Review of an antibody Fv designed against a Zoogloea PemK/MazF toxin

The starting design was an antibody Fv that sat, mainly through its heavy-chain loops, across strands and loops of a type II toxin-antitoxin system PemK/MazF family toxin from Zoogloea sp. All structures and effects on binding here are a prediction model's presumably sensible guesses, not measurements.

Target: MTSELRICKGDIVLVAYPYADEEKRKRRPALVLEDANPRGDFAALPITSQAGHQATVALLSADLLGQRLPKASWIRTDQIATLNRNFVHGAYGRLAEAKLTEVLAQLCPRLGCTGAGS

Starting design: VH: EVQLVESGGGVVQPGGSLRLSCAASGFIARYNNMHWVRQAPGKGLEWVSVIRSIGNGIYYADSVKGRFSISRDDSKNSLYLQMNSLRTEDTALYYCAKTEPLFDDGDDLVEPAGLVWGQGTTVTVSS VL: QSVLTQPPSASGTPGQRVTISCSGSSSITGSENVNWYQQLPGTAPKLLIYSNNKRDSGVPDRFSGSKSGTSASLAISGLQSEDEADYYCAAWGDDDRVVFGGGTKLTVL

Folding the sequences together gives this model.
């Protein structure tokens, strides 16, 4: 019996792709925007360490629960993706509620919505 | 500072049960893979079980499947191992461990480094 | 049991270089990173080497790791009496389980 996987809004999950063997254990972080649905799908934003993107929210170590940041990082609010739990190989931590609110405040105007909750 | 403190070991007869606990501090257990590893007296290390971060799976060594149950209580930041139908070959020092993540530079990638261990709690199964 | 094979023992004298091998299958040591743990008498294991050849924080540079094909190796140069311990290789398995080698008891003569 396996434990039920719970992917929750505000989690920073680690996404793994089947590439070359030497990179088999490397993962890319993404911020979960909504609890995964029964089919395991959820909306997410990529997290990058590359500066210079326009639609970003800076991510500081104080904003992240569970682990320390490796480098200066940004949440990209211009690249919403739908991911499935099958690509999730773990979690890095959880975004503090205040920072999640900041991300949503930047994201919603880009989508043309108002008042979207966390 | 990361700490893992095991408790709940003891002496039981074959067929008995014990529940081991591991109190975690300095990190959030929900966001880490958590393991039990055991070492019988004078023997090597034997992996027992893992509960993956965010409930992304629970797996057991074949030698303990159906008898042992790993769990995690996020509100108490604690890991547990319920051991039922104990056998003399389960006699061992039981370690709690977590996967230590380390960061790869330059690529937005995270890789596992290895295990960080507690000091263990002793389980003796004898008549 | 273990799919990682280590010699059961190794020995050396102070100042010498000692190597400990760890061999497995192509699906284990051939495709997975190898870690090394040191277990001093009466203590919990401690990580020495991860990702085949990277030293954990605080590990002296006389400890080194390597991997070629399906075989991994731990080398200890400038052997010291405090290096007398059991050494385990390990590899990540499917679903983040861990496969341990049988261990090598290193004696410093």
């Amino acid at each position: 019996m396996t434990s039920e996987l719970r992917i929750c809004k505000g989690d920073i999950v680690l996404v793994a792709y089947p590439y070359a063997d030497e990179e088999k254990r490397k993962r890319r972080p993404a911020l979960v925007l909504e609890d995964a649905n029964p089919r395991g799908d959820f909306a997410a934003l990529p997290i990058t360490s590359q500066a210079g993107h326009q639609a970003t929210v800076a991510l500081l170590s104080a904003d992240l629960l569970g682990q320390r940041l490796p480098k200066a990082s940004w949440i990209r609010t211009d690249q919403i993706a739908t991911l499935n739990r099958n690509f999730v190989h773990g979690a890095y931590g959880r975004l503090a509620e205040a920072k999640l609110t900041e991300v949503l405040a930047q994201l919603c105007p880009r989508l043309g919505c108002t008042g979207a909750g966390s | 500072e990361v700490q893992l403190v095991e408790s709940g070991g003891g002496v039981v007869q074959p067929g008995g049960s014990l529940r081991l606990s591991c109190a975690a501090s300095g990190f959030i257990a929900r966001y880490n893979n958590m393991h039990w590893v055991r070492q019988a007296p004078g023997k090597g290390l034997e992996w027992v079980s893992v509960i993956r971060s965010i409930g992304n799976g629970i797996y057991y060594a074949d030698s303990v499947k159906g008898r042992f149950s790993i769990s995690r209580d996020d509100s108490k930041n604690s890991l547990y191992l319920q051991m039922n139908s104990l056998r003399t070959e389960d006699t061992a020092l039981y370690y709690c461990a977590k996967t230590e993540p380390l960061f790869d530079d330059g690529d937005d990638l995270v890789e596992p480094a290895g295990l960080v261990w507690g000091q263990g709690t002793t389980v003796t199964v004898s008549s | 049991q273990s799919v990682l094979t280590q010699p059961p023992s190794a020995s050396g004298t102070p100042g010498q270089r000692v190597t400990i091998s760890c061999s497995g299958s192509s699906s284990i040591t051939g495709s997975e990173n190898v870690n090394w743990y040191q277990q001093l008498p009466g203590t919990a294991p401690k990580l020495l080497i991860y990702s085949n050849n990277k030293r954990d924080s605080g590990v002296p540079d006389r400890f080194s790791g390597s991997k070629s094909g399906t075989s991994a190796s731990l080398a200890i140069s400038g052997l010291q009496s405090e290096d007398e311990a059991d050494y385990y290789c390990a590899a990540w398995g499917d679903d983040d389980r861990v496969v341990f080698g049988g261990g090598t008891k290193l004696t410093v003569l």

Numbering is sequential along each chain. H: and L: mark the binder's heavy and light chains, and target residues have no prefix.

In CDR-H1, H:Arg30 and H:Tyr31 both engaged Asp11, while CDR-H2 lay against Leu5 and Ala91. The long, acidic CDR-H3 set H:Phe103 against Pro70 and Tyr92 and formed salt bridges with Lys26 and Lys71. The light chain gathered around Arg25.

The first variant, H:L109E, replaced a CDR-H3 leucine that rested on Lys26. It was predicted to be harmless, and the starting design remained the reference, the best design so far. The glutamate found no lasting partner, but in a shifted pose H:Asp105 hydrogen-bonded to Ser49 and H:Val110 met Pro70 and Lys71, perhaps offsetting the loss.

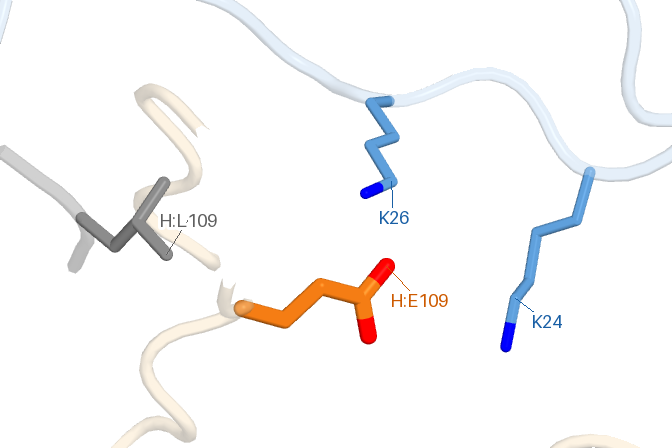
H:L109E is shown near Lys24 and Lys26, with the old side chain gray, the new one orange and target residues blue. Each close-up shows one of several predicted models, with close polar atoms joined by dashes; the description keeps to bonds found in a majority of the models.

H:G55S added a side chain to a CDR-H2 glycine whose backbone hydrogen-bonded to that of Leu5. The substitution was computed to be favorable, and this variant became the reference. The serine only grazed Ser3 and Leu5, so the benefit was probably indirect: H:Asn56 reached His89, H:Asp107 paired with Lys26, and H:Arg30 no longer lay close to the like charge of Arg6.

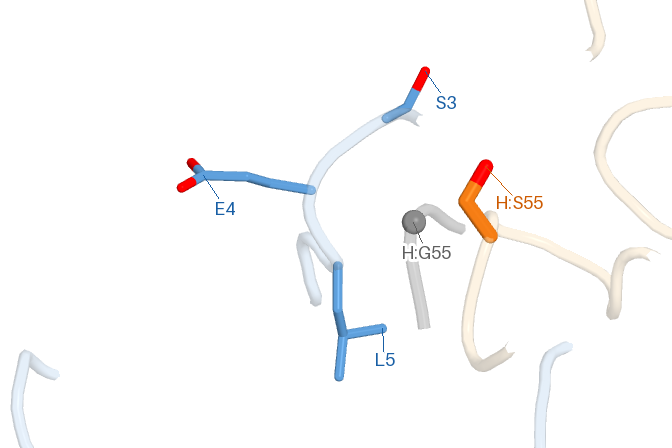
H:G55S is shown with Ser3, Glu4 and Leu5.

In the same loop, H:S53R replaced a serine that touched Ala91 and hydrogen-bonded to its backbone. By the model, this variant was far less likely to bind, and it was dropped. No reliable pose emerged. A plausible reading is that arginine could not fit where a small hydroxyl had met the target's backbone.

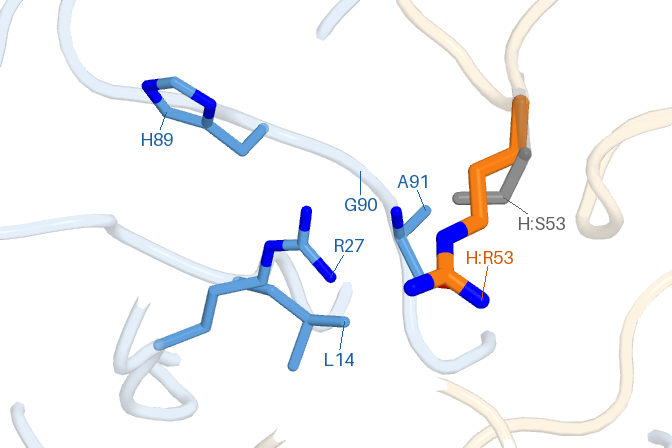
H:S53R is shown with Leu14, Arg27, His89, Gly90 and Ala91.

H:L109I exchanged the leucine, now against Lys26 and Arg28, for its isomer. The computed effect was neutral, and the reference stood. Isoleucine kept only the Lys26 contact, while the H:Asp104 salt bridge to Lys26 and some packing by H:Val110 and H:Pro112 disappeared, suggesting that these were dispensable.

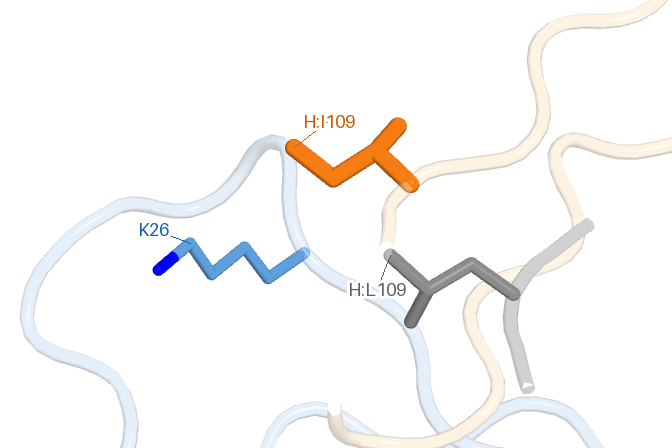
H:L109I is shown beside Lys26.

H:I58R put a positive charge in CDR-H2, where isoleucine had brushed Thr2. The model found the variant about as likely to bind as the reference, and it was not kept. Arginine hydrogen-bonded to the backbone of Ser3, but a bond to the presumably mobile N-terminus may have been worth little.

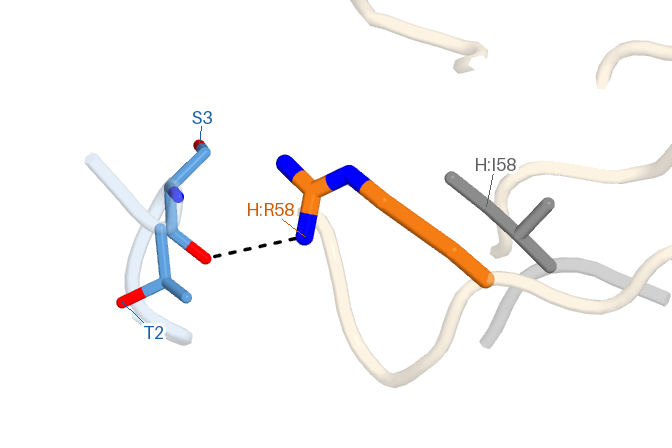
H:I58R is shown with Thr2 and Ser3.

H:P101L replaced a CDR-H3 proline lying against Gln67 and Tyr92. It was predicted to be harmless, with no gain to carry forward. Leucine retained Tyr92 but not Gln67; elsewhere, H:Tyr31 settled against Asp11 and H:Asn56 left His89. These small changes may have cancelled out.

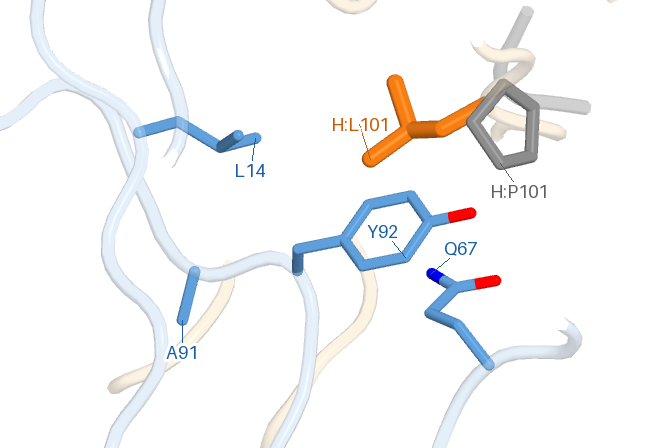
H:P101L is shown with Leu14, Gln67, Ala91 and Tyr92.

In CDR-L1, L:S31T added a methyl group to a serine that hydrogen-bonded to Lys24. Predicted binding hardly changed, so serine stayed. Threonine made no persistent contact, while H:Asp108 gained packing against Ser49. The bond to Lys24 apparently mattered little.

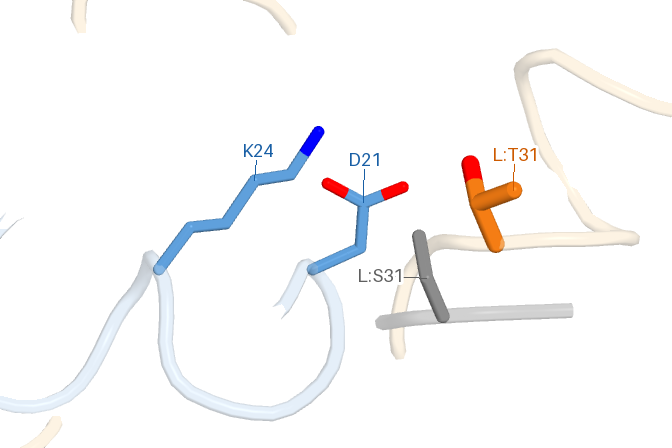
L:S31T is shown with Asp21 and Lys24.

H:K98N removed a charge at the base of CDR-H3, where lysine had no regular contact with the target. This was computed to be neutral and was set aside. Asparagine also stayed clear of the target. Salt bridges from H:Asp105 to Lys71 and L:Glu32 to Lys24 were lost, perhaps cheaply because water competes well for exposed charges.

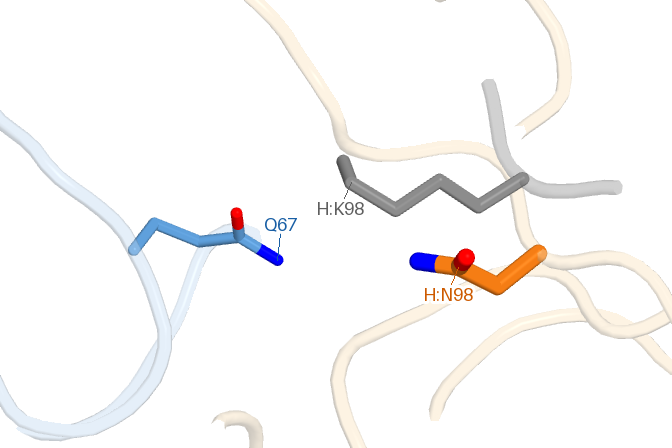
H:K98N is shown with Gln67.

H:I58T placed a smaller, polar residue where isoleucine had skimmed Thr2. The variant was neither more nor less likely to bind, by the model, and the reference was unchanged. Threonine had no stable partner, though H:Arg30 and H:Ser55 gained hydrogen bonds to Ser3 as H:Asn56 lost its packing against His89. As with arginine, the position seemed peripheral.

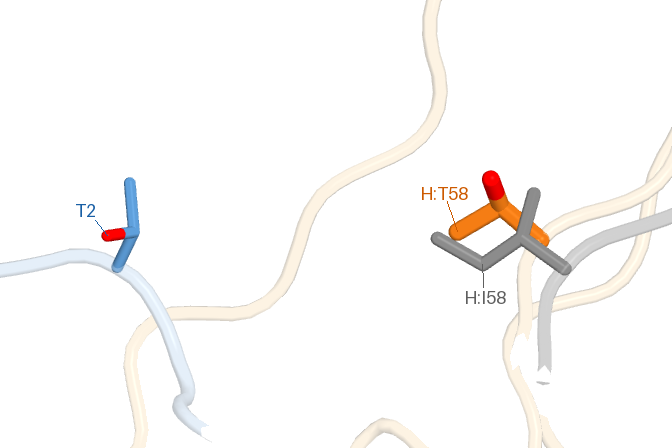
H:I58T is shown beside Thr2.

L:G30R introduced a long, charged side chain at a CDR-L1 glycine that had no sustained target contact. It was predicted to be helpful and joined H:G55S in the new reference. The arginine did not engage the target either, but the pose moved. H:Glu100 met Gln67, the H:Leu102 backbone hydrogen-bonded to Tyr92, and H:Asp104 traded its Lys26 salt bridge for packing against Leu14. Contacts from H:Ile28 to Gly66 and H:Asp108 to Thr48 lapsed. The gain may have come from reseating CDR-H3, though the contacts did not reveal how the arginine caused this.

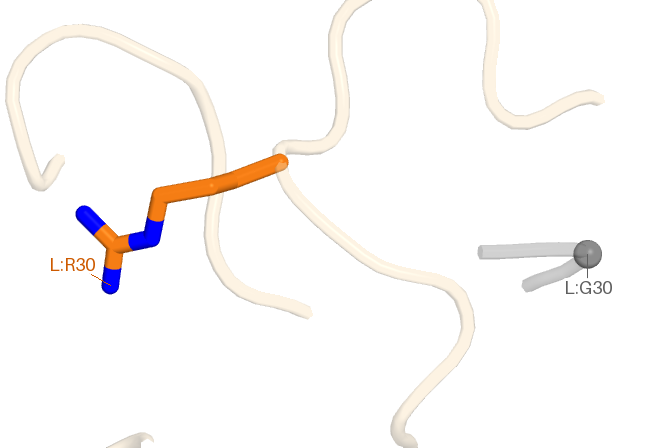
L:G30R is shown with the old binder overlaid on the new pose and no target residue near enough to draw.

Next door, L:S31R replaced the serine, which in this pose had no consistent partner. The substitution was computed to be unfavorable and was discarded. Arginine lay against Lys24, while H:Pro101 lost Gln67, H:Phe103 lost Lys71 and H:Asp104 lost Leu14. Since threonine had been tolerated earlier, the added length or the positive charge beside a lysine may have unsettled the interface.

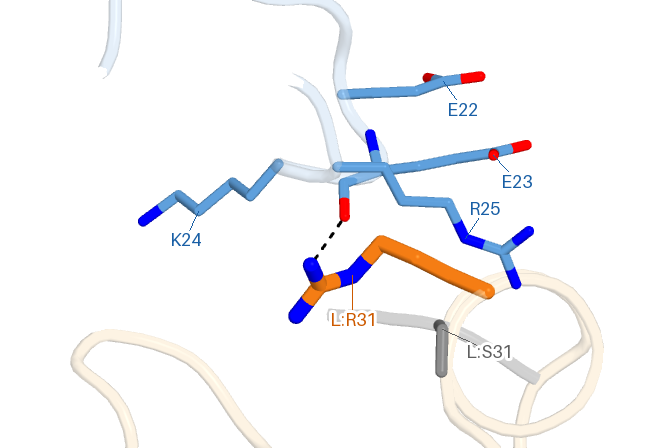
L:S31R is shown with Glu22, Glu23, Lys24 and Arg25.

H:I54L moved the branch point of a CDR-H2 side chain nestled against Leu5, Gly90 and Ala91. By the model, the variant was less likely to bind, so isoleucine stayed. Leucine touched the same residues, and H:Tyr31 even gained a hydrogen bond to Arg94. The contacts did not explain the decline; isoleucine's shape may simply have fitted better.

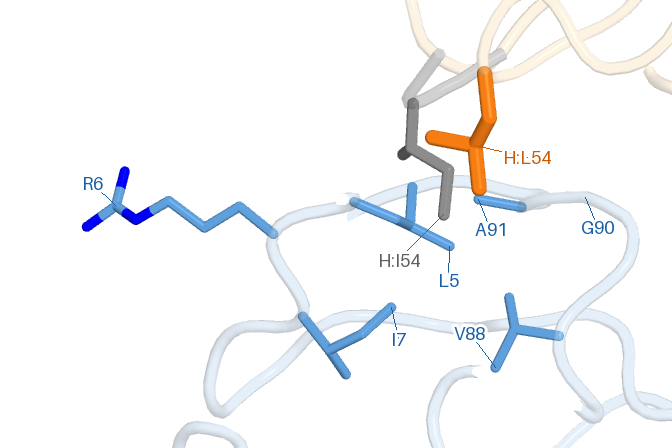
H:I54L is shown with Leu5, Arg6, Ile7, Val88, Gly90 and Ala91.

H:D105T neutralized a CDR-H3 aspartate that hydrogen-bonded to Ser49 and formed a salt bridge with Lys71. It was predicted to be harmless but was not adopted. Threonine kept the Ser49 bond and lay against Pro29 and Thr48, possibly compensating for the lost charge pair. The pose also shifted, bringing H:Val2 and H:Phe27 to Gly66 and breaking the salt bridge between H:Arg30 and Asp11.

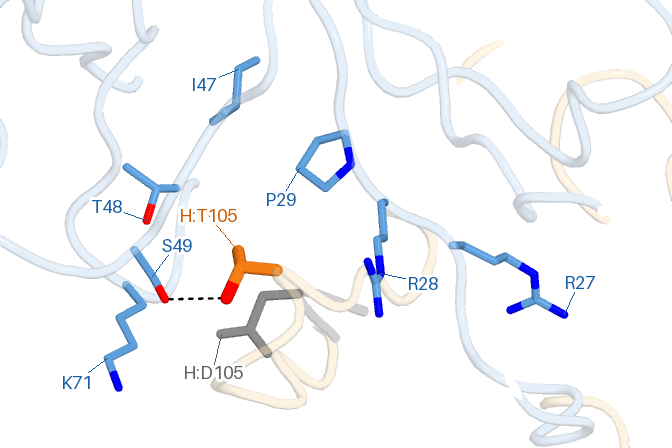
H:D105T is shown with nearby residues including Pro29, Thr48, Ser49 and Lys71.

H:L109W put an aromatic side chain where leucine now lightly touched Arg27. The prediction was that it would be harmful, and the reference held. Tryptophan reached Pro29, Ile47 and Pro70, but the pose changed, separating H:Pro101 from Gln67 and H:Phe103 from Pro29 and breaking the H:Leu102 bond to Tyr92. Given the earlier tolerance of glutamate and isoleucine, its bulk probably displaced more useful contacts.

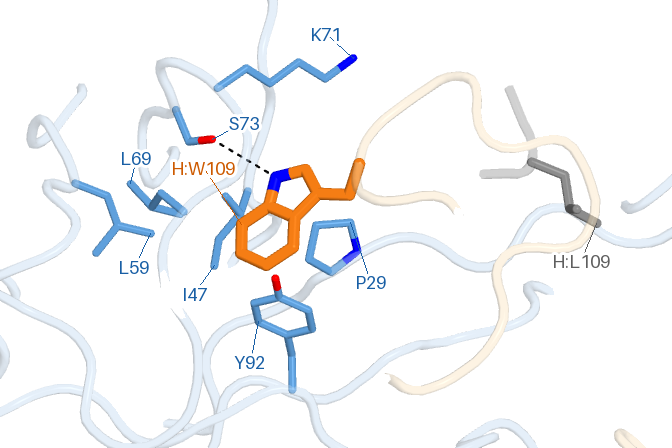
H:L109W is shown with nearby residues including Pro29, Ile47, Lys71 and Tyr92.

The best design overall carried H:G55S and L:G30R. By the model it was far more likely to bind than the starting design, and its interface was predicted with confidence.

Final design: VH: EVQLVESGGGVVQPGGSLRLSCAASGFIARYNNMHWVRQAPGKGLEWVSVIRSISNGIYYADSVKGRFSISRDDSKNSLYLQMNSLRTEDTALYYCAKTEPLFDDGDDLVEPAGLVWGQGTTVTVSS VL: QSVLTQPPSASGTPGQRVTISCSGSSSITRSENVNWYQQLPGTAPKLLIYSNNKRDSGVPDRFSGSKSGTSASLAISGLQSEDEADYYCAAWGDDDRVVFGGGTKLTVL

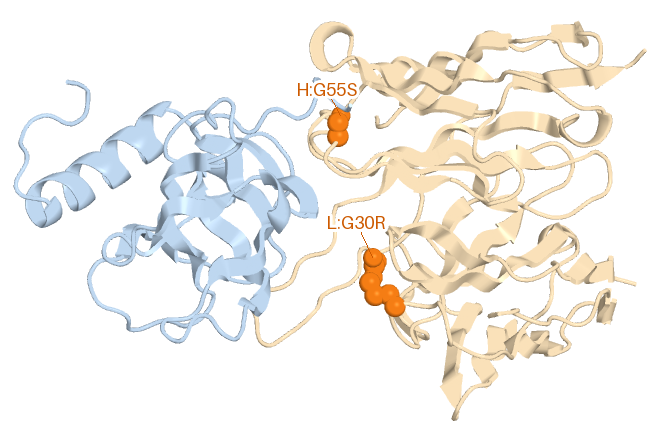
The final complex is shown with the target pale blue, the binder pale orange, and the H:G55S and L:G30R side chains as orange spheres.

The predictions favored a heavy-chain grip around the target strand from His89 to Arg94. In CDR-H2, that meant a small hydrogen-bonding residue at H:Ser53, a beta-branched hydrophobe at H:Ile54 and serine rather than glycine at H:Ser55. The aromatics H:Tyr31, along that strand, and H:Phe103, among Pro29, Leu69, Pro70, Lys71 and Tyr92, looked central, although neither was varied. L:Arg30 helped from outside the interface, apparently by seating CDR-H3 against Gln67, Tyr92 and Leu14. Acidic CDR-H3 residues complemented Arg27 and Lys71, yet individual salt bridges seemed negotiable, and H:Ile58, H:Pro101 and H:Asp105 all tolerated replacement. The predictions argued most strongly against arginine in place of H:Ser53, and also against leucine for H:Ile54, arginine for L:Ser31 and tryptophan for H:Leu109. The latter two added contacts of their own while CDR-H3 lost its established ones.